User: How does a small helical binder grip a surface where exposed hydrophobic side chains lie among charged groups and open backbone? The target is a DUF3237 domain-containing protein from Halobacillus.

Target sequence: MSRTISRGNNLIFHTDPGGQTIRAGKWVDVTKSYPDGINVSPFYTIRVFGGNRVVSEGPVTFKLIMKIDQVSFLMLDTITVSPGEQFTKTYDVPGTGLAIKAEADVGGGIDAVDVAVFGYKF

Starting binder: QEEMDKEFKEQMKKNLEIVKGFSKAELRRKLKKLRRAIRHLEKRGRSEMVKKNLKVQYKSYEAILKRKQ

Structure prediction before any mutation:
Amino acid sequence: MSRTISRGNNLIFHTDPGGQTIRAGKWVDVTKSYPDGINVSPFYTIRVFGGNRVVSEGPVTFKLIMKIDQVSFLMLDTITVSPGEQFTKTYDVPGTGLAIKAEADVGGGIDAVDVAVFGYKF
Amino acid sequence: QEEMDKEFKEQMKKNLEIVKGFSKAELRRKLKKLRRAIRHLEKRGRSEMVKKNLKVQYKSYEAILKRKQ
């Protein structure tokens, strides 16, 4: 399974094996179990993997939000991915928390996505 | 892109209610953090959209700080 390919000490977040489902025209907080975002403060660099499963009915837009503190944040990136495609991007960490949201296009049925985040202290 | 701006504005409105309750010292600390983050992104060549979002927050916190005088 692609979600379990990383077993290194650097893996700090991953979606469940079934992925995250999103209904058409809706969004989900993929990192909702971390209200302050995934703690990235120990790391200089993070790598984010996001995939839109081949079974998805349409494109998914991933929104990466870097939290600086309880009230300050930035929209780190926005990436739209077609079914069966994926992205991998590396970011310098200017904050303490990473939140990831995903939104499904209005025209699709049900989409399914996978997310993994890796942290690097170097 | 327009959807990112909408979500940013909605979250910022919620956060500004909390920011209004901060002391002058807390606000100055937040402003320092924002300035450092903006400078970091400038050195790394990050997009103007990302920097713009931080600058909007900076201006908003600065306005709130002025009102506490």
């Amino acid at each position: 399974m692609s979600r379990t390919i990383s077993r290194g000490n650097n893996l700090i977040f991953h979606t469940d094996p079934g992925g995250q489902t999103i209904r058409a025209g809706k969004w989900v907080d993929v990192t909702k179990s971390y209200p302050d975002g995934i703690n990235v403060s120990p790391f200089y660099t993070i790598r984010v993997f996001g995939g839109n499963r081949v079974v998805s009915e349409g494109p998914v837009t991933f929104k990466l939000i870097m939290k600086i503190d309880q009230v300050s944040f930035l929209m780190l990136d926005t990436i739209t991915v077609s079914p069966g495609e994926q992205f991998t991007k590396t970011y310098d960490v200017p904050g303490t928390g990473l939140a990831i949201k995903a939104e499904a296009d209005v025209g699709g049925g049900i989409d399914a996505v996978d997310v993994a985040v890796f942290g690097y202290k170097f | 892109q327009e959807e990112m701006d909408k979500e940013f504005k909605e979250q910022m409105k919620k956060n500004l209610e909390i920011v209004k309750g901060f002391s002058k010292a807390e606000l100055r600390r937040k402003l320092k953090k924002l300035r450092r983050a903006i400078r970091h992104l400038e050195k790394r060549g990050r997009s103007e959209m990302v920097k713009k979002n931080l600058k909007v927050q900076y201006k908003s916190y600065e306005a709130i700080l002025k009102r506490k005088q």

Expert: It has to cover the greasy patches while offering partners to the polar groups it shields from water. All structures and binding outcomes here are computed predictions, not assay results.

The binder has three helices. The first lies against target Val71, Phe73 and Met75, the second runs from target Asp69 to Asp92 and Pro94, and the third covers target Leu74. Each variant is built on, and compared with, the best design so far, called the parent sequence.

User: What do His40→Phe and Tyr61→Phe do together?

Expert: His40, in helix 2, grazes target Asp92 and Pro94, while Tyr61, in helix 3, hydrogen-bonds to target Ser72 and the Val71 backbone. The variant ranks about the same, so the parent sequence stays. Phe40 packs against target Asp92, Val93 and Pro94, while Phe61 touches Val71 without the hydrogen bonds. A gain and a loss may cancel.

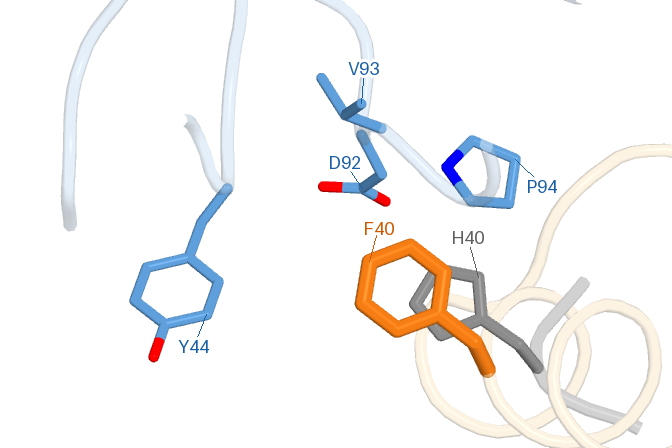
His40→Phe is shown with the old side chain gray, the new one orange, and target Tyr44, Asp92, Val93 and Pro94 blue. In every panel, a dashed line is a polar contact in that particular model; some don't hold up in repeat predictions, and the text doesn't count them.

User: And Met4→Glu with Lys55→Arg?

Expert: Met4, in helix 1, brushes target Lys63; Lys55, in helix 3, has no lasting contact. Computed binding goes down. Glu4 hydrogen-bonds to target Thr78 and Arg55 stays free, but binder Phe8 leaves target Met75 and binder Tyr61 loses its bond to target Ser72. Those losses may outweigh the new bond.

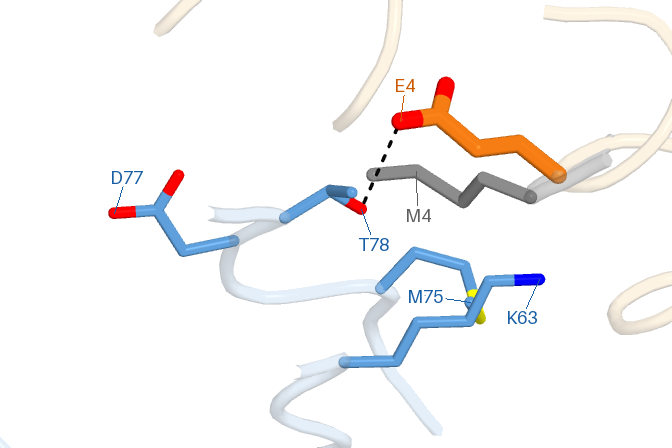
Met4→Glu appears beside target Lys63, Met75, Asp77 and Thr78.

User: What about Met4→Lys with Arg46→Ser?

Expert: Met4 lies near target Lys63, and Arg46, in the loop before helix 3, rests on target Tyr91. This pair ranks worse. Lys4 skims target Thr78 and Ser46 hydrogen-bonds to target Asp92. Binder Tyr61 again loses its bond to target Ser72, which may contribute.

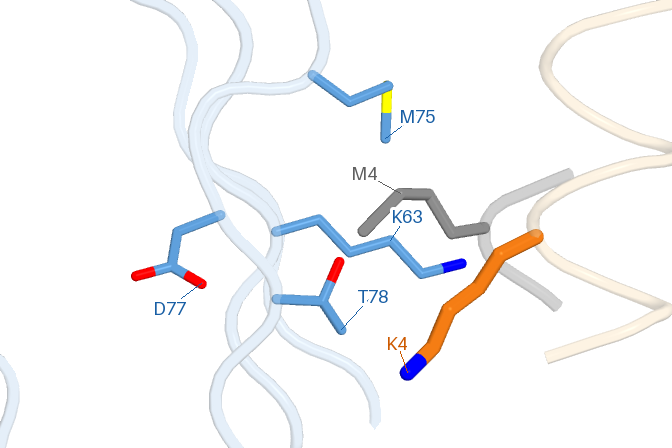
Met4→Lys is drawn with target Lys63, Met75, Asp77 and Thr78.

User: How does Leu54→Tyr fare?

Expert: Leu54, in helix 3, sits against target Leu74. The predicted effect is strongly negative, and the binder cannot be placed reliably. A larger ring with a polar tip probably fits poorly in this hydrophobic spot.

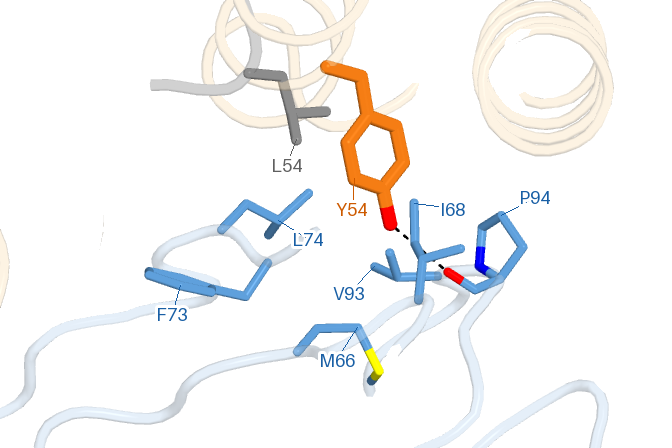
Leu54→Tyr is shown among target Met66, Ile68, Phe73, Leu74, Val93 and Pro94.

User: What happens with Glu7→Lys and Asn53→Ile?

Expert: Glu7, in helix 1, lightly touches target Trp27 and Lys101; Asn53, in helix 3, grazes target Met75. The variant ranks far worse, with no dependable binding arrangement. Lys7 may be repelled by nearby target lysines, though Ile53 could also be responsible.

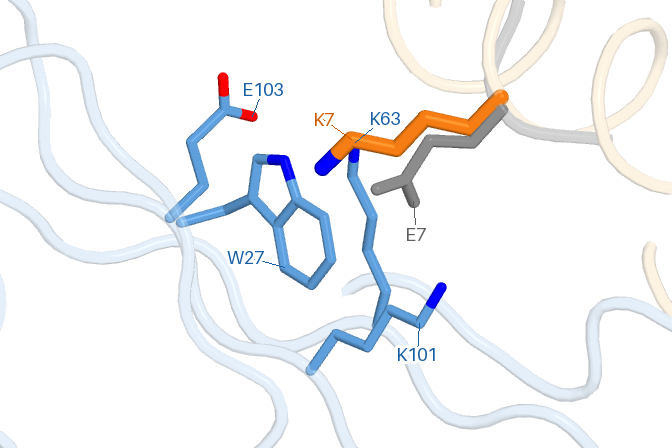
Glu7→Lys is laid onto the earlier design's pose, near target Trp27, Lys63, Lys101 and Glu103.

User: And His40→Phe with Val50→Gln?

Expert: His40 just reaches target Asp92 and Pro94, while Val50, in helix 3, contacts target Leu74 and Leu76. Computed binding goes up sharply, and this becomes the parent sequence. Phe40 covers target Asp92, Val93 and Pro94, and Gln50 keeps the Leu74 contact. Binder Met4 and Glu7 also settle against target Asp77 and Lys63, respectively, suggesting better seating overall. Phe40 also appears in the neutral pair with Phe61, so either Gln50 supplies much of the gain or Phe61 masks a benefit there.

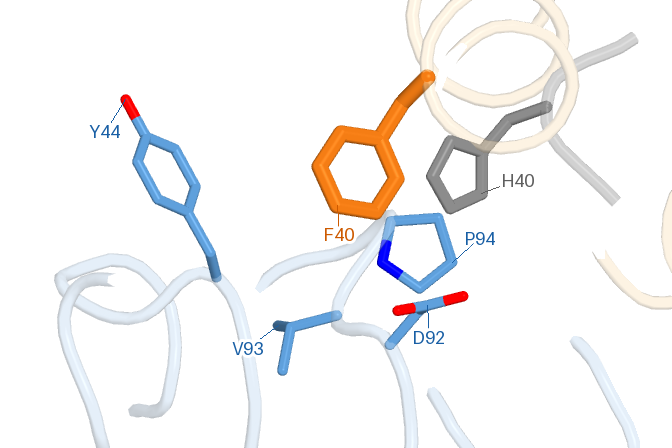
His40→Phe appears with target Tyr44, Asp92, Val93 and Pro94.

User: What do Met4→His and Ala37→Leu do?

Expert: Met4 now lies on target Met75, Asp77 and Thr78; Ala37, in helix 2, meets target Pro94. The pair is predicted to be very harmful. His4 keeps only Met75. Leu37 adds target Ile68, but binder Leu34, Phe40 and Leu41 lose target Ser72, Val93 and Pro94, respectively. The extra bulk may lever helix 2 out of place.

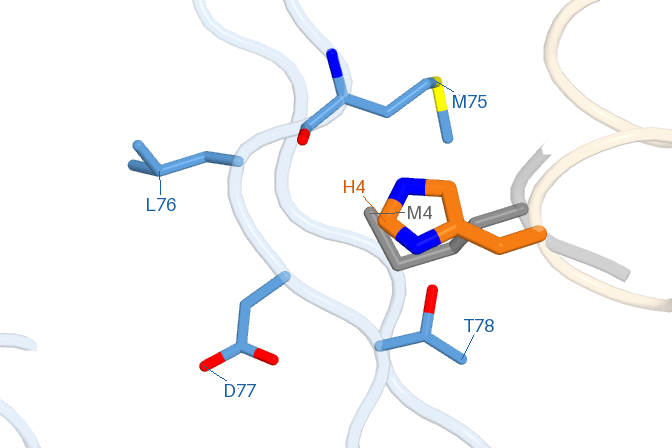
Met4→His is drawn beside target Met75, Leu76, Asp77 and Thr78.

User: What about Asn15→Ser?

Expert: Asn15, in helix 1, rests on target Val71 and hydrogen-bonds to its backbone. The variant ranks worse. Ser15 keeps both interactions, so local contacts do not explain this. The helix may shift, since binder Met4 leaves target Met75 and Asp77, and binder Glu7 moves its salt bridge from target Lys63 to Lys101.

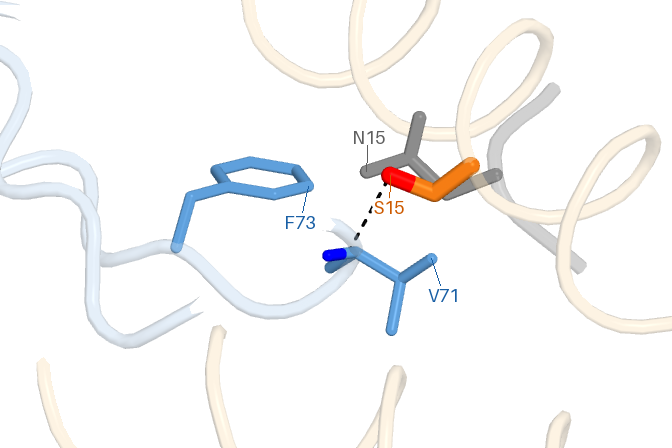
Asn15→Ser is shown with target Val71 and Phe73.

User: How do Phe22→Lys and Gln57→Asp fare?

Expert: Phe22, in the loop after helix 1, touches target Val71. Gln57, in helix 3, lies against target Phe73 and hydrogen-bonds to its backbone. Computed binding goes down steeply, and the binder's placement becomes uncertain. Both changes put charge beside hydrophobic groups, and aspartate lacks glutamine's hydrogen-bond donor, so either could be costly.

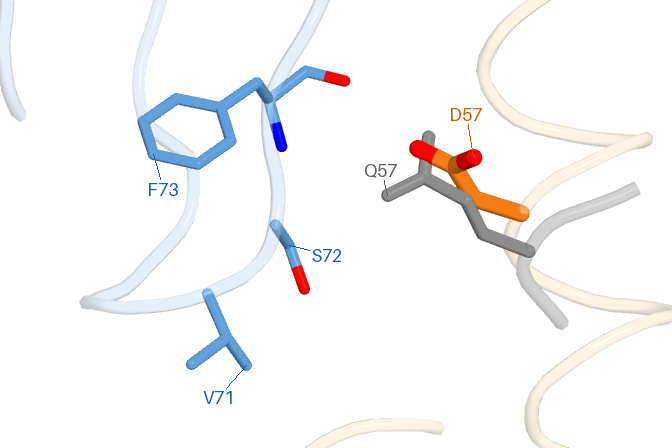
Gln57→Asp appears beside target Val71, Ser72 and Phe73.

User: And Ile18→Trp with Gln57→Ser?

Expert: Ile18, in helix 1, contacts target Val71, and Gln57 holds the target Phe73 backbone. This variant ranks far worse and yields no trustworthy pose. Tryptophan may crowd the target loop, or serine may be too short to reach the backbone.

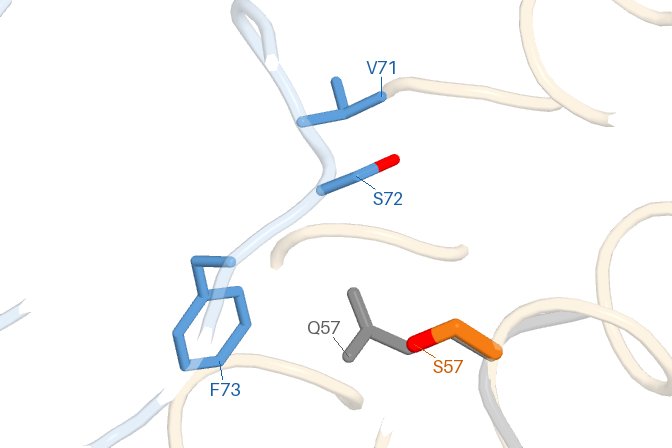
Gln57→Ser is laid onto the earlier design's pose, with target Val71, Ser72 and Phe73.

User: What does Ser47→Asn do?

Expert: Ser47, in the loop before helix 3, has no stable target partner. The change is predicted to be helpful and joins the parent sequence. Asn47 hydrogen-bonds to target Asp92, probably because its amide reaches farther than serine's hydroxyl.

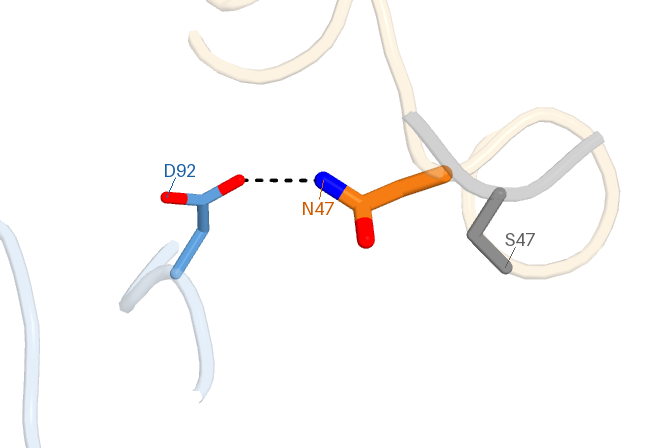
Ser47→Asn is drawn with target Asp92.

User: What about Leu34→Asn?

Expert: Leu34, in helix 2, leans on target Ser72. The predicted effect is negative. Asn34 hydrogen-bonds to that serine, but other contacts rearrange, and binder Leu54 loses target Ile68. The bond apparently does not repay the loss of leucine's hydrophobic packing.

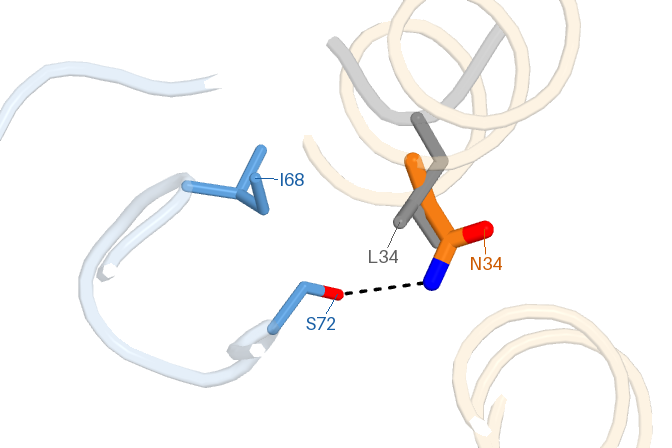
Leu34→Asn is shown near target Ile68 and Ser72.

User: And Glu7→Asp?

Expert: Glu7 packs against target Lys63 and Met75, forming a salt bridge with the lysine. The change is predicted to be harmless but brings no gain, so it is not kept. Asp7 retains the bridge and the Met75 contact, suggesting that charge matters more than length here.

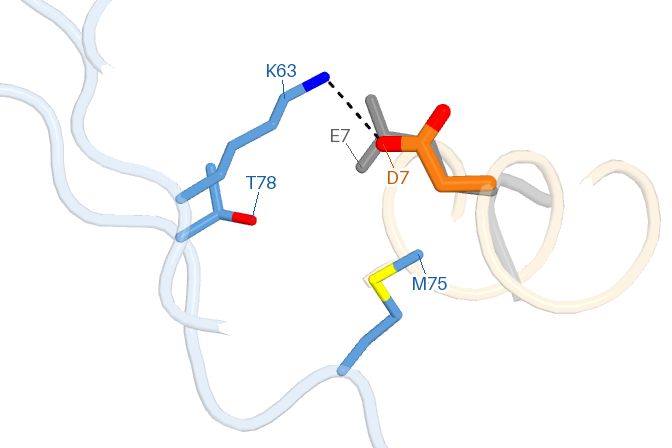
Glu7→Asp appears with target Lys63, Met75 and Thr78.

User: What happens with Gln50→Trp and Gln57→Trp?

Expert: Gln50 rests on target Leu74, and Gln57 on target Phe73, bonding to its backbone. The pair ranks far worse. Trp50 extends to target Leu76, Tyr91, Asp92 and Pro94, and Trp57 keeps the backbone bond. However, binder Ile18 and Leu34 lose their packing on target Val71 and Ser72, and binder Tyr61 loses its bond to the Val71 backbone. The large rings may wedge the binder away from that loop.

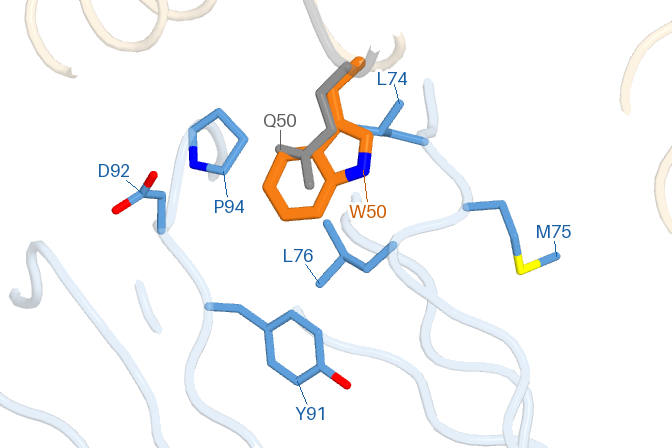
Gln50→Trp is drawn among target Leu74, Met75, Leu76, Tyr91, Asp92 and Pro94.

User: How does Gln50→Asp fare?

Expert: Gln50's partner is again target Leu74. Computed binding goes down a long way. Asp50 hardly reaches the leucine, and binder Tyr61 loses its bond to target Ser72. A short, charged side chain probably pays heavily for shedding water beside this hydrophobic patch.

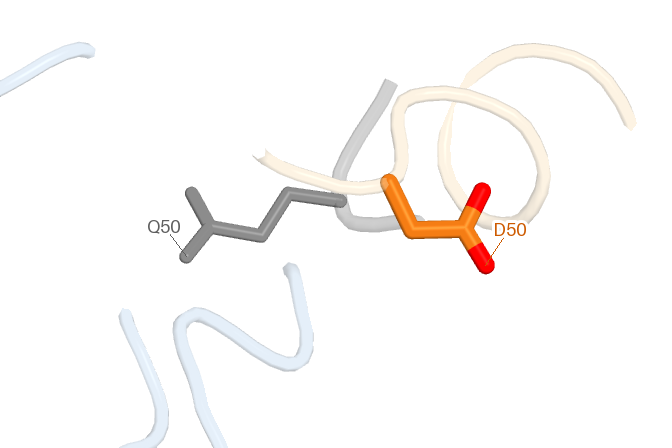
Gln50→Asp is shown with the old binder laid onto the new pose and no target residue close enough to draw.

User: And Ala37→Trp?

Expert: Ala37 sits against target Pro94. The predicted effect is strongly negative. Trp37 adds target Ile68 and a hydrogen bond to the Pro94 backbone, but binder Leu34 and Phe40 lose target Ser72 and Asp92, respectively. As with leucine here, bulk seems to displace neighbouring contacts.

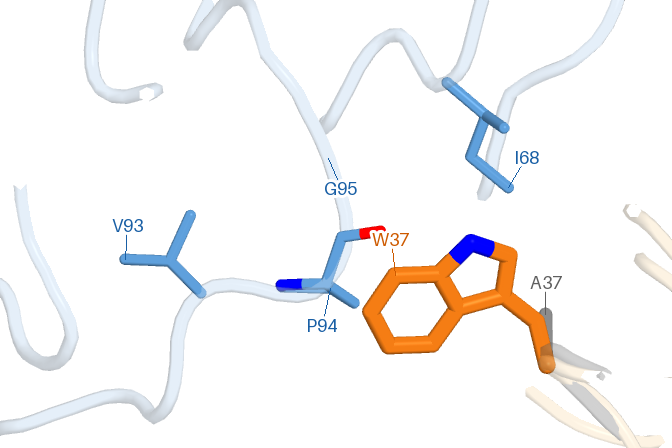
Ala37→Trp appears with the old binder laid onto the new pose, near target Ile68, Val93, Pro94 and Gly95.

User: Which design ranks best overall?

Expert: The one carrying His40→Phe, Ser47→Asn and Val50→Gln ranks far better than the start, and its interface is predicted with confidence.

Final binder: QEEMDKEFKEQMKKNLEIVKGFSKAELRRKLKKLRRAIRFLEKRGRNEMQKKNLKVQYKSYEAILKRKQ

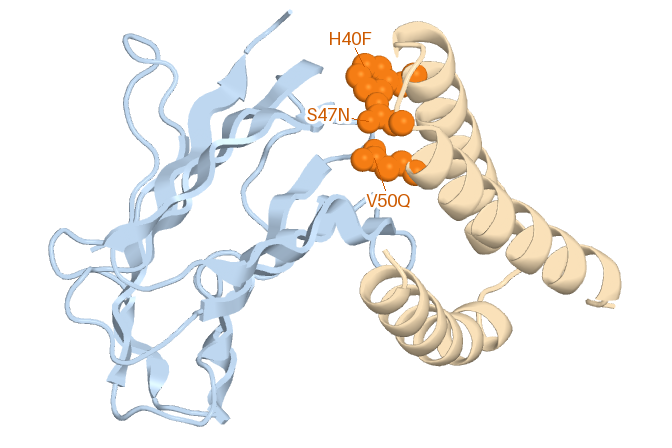
The final complex shows the target in pale blue and the binder in pale orange, with side chains that differ from the start as orange spheres.

User: What does this target want from a binder?

Expert: The predictions favor close-fitting hydrophobic cover: binder Phe8 on target Phe73 and Met75; binder Ile18, Val19 and Phe22 around target Val71; binder Leu34 on target Ser72; and binder Leu54 on target Ile68 and Leu74. At target Pro94, they favor the binder's small Ala37 beside Phe40 and Leu41.

They also favor precise polar partners. Binder Asn15, Gln57 and Tyr61 bond to the target backbone at Val71 and Phe73. Binder Arg44, Arg46 and Asn47 surround target Asp92, an acid at binder position 7 meets target Lys63, and uncharged binder Gln50 lies on target Leu74.

The predictions argue against bulk at binder position 37, tyrosine at 54, aspartate at 50, and shorter polar replacements at 15 and 34. Replacing binder Met4 or Gln57 also looks risky, though that evidence comes only from paired changes. An added contact seems worthwhile only when the rest of the interface stays seated.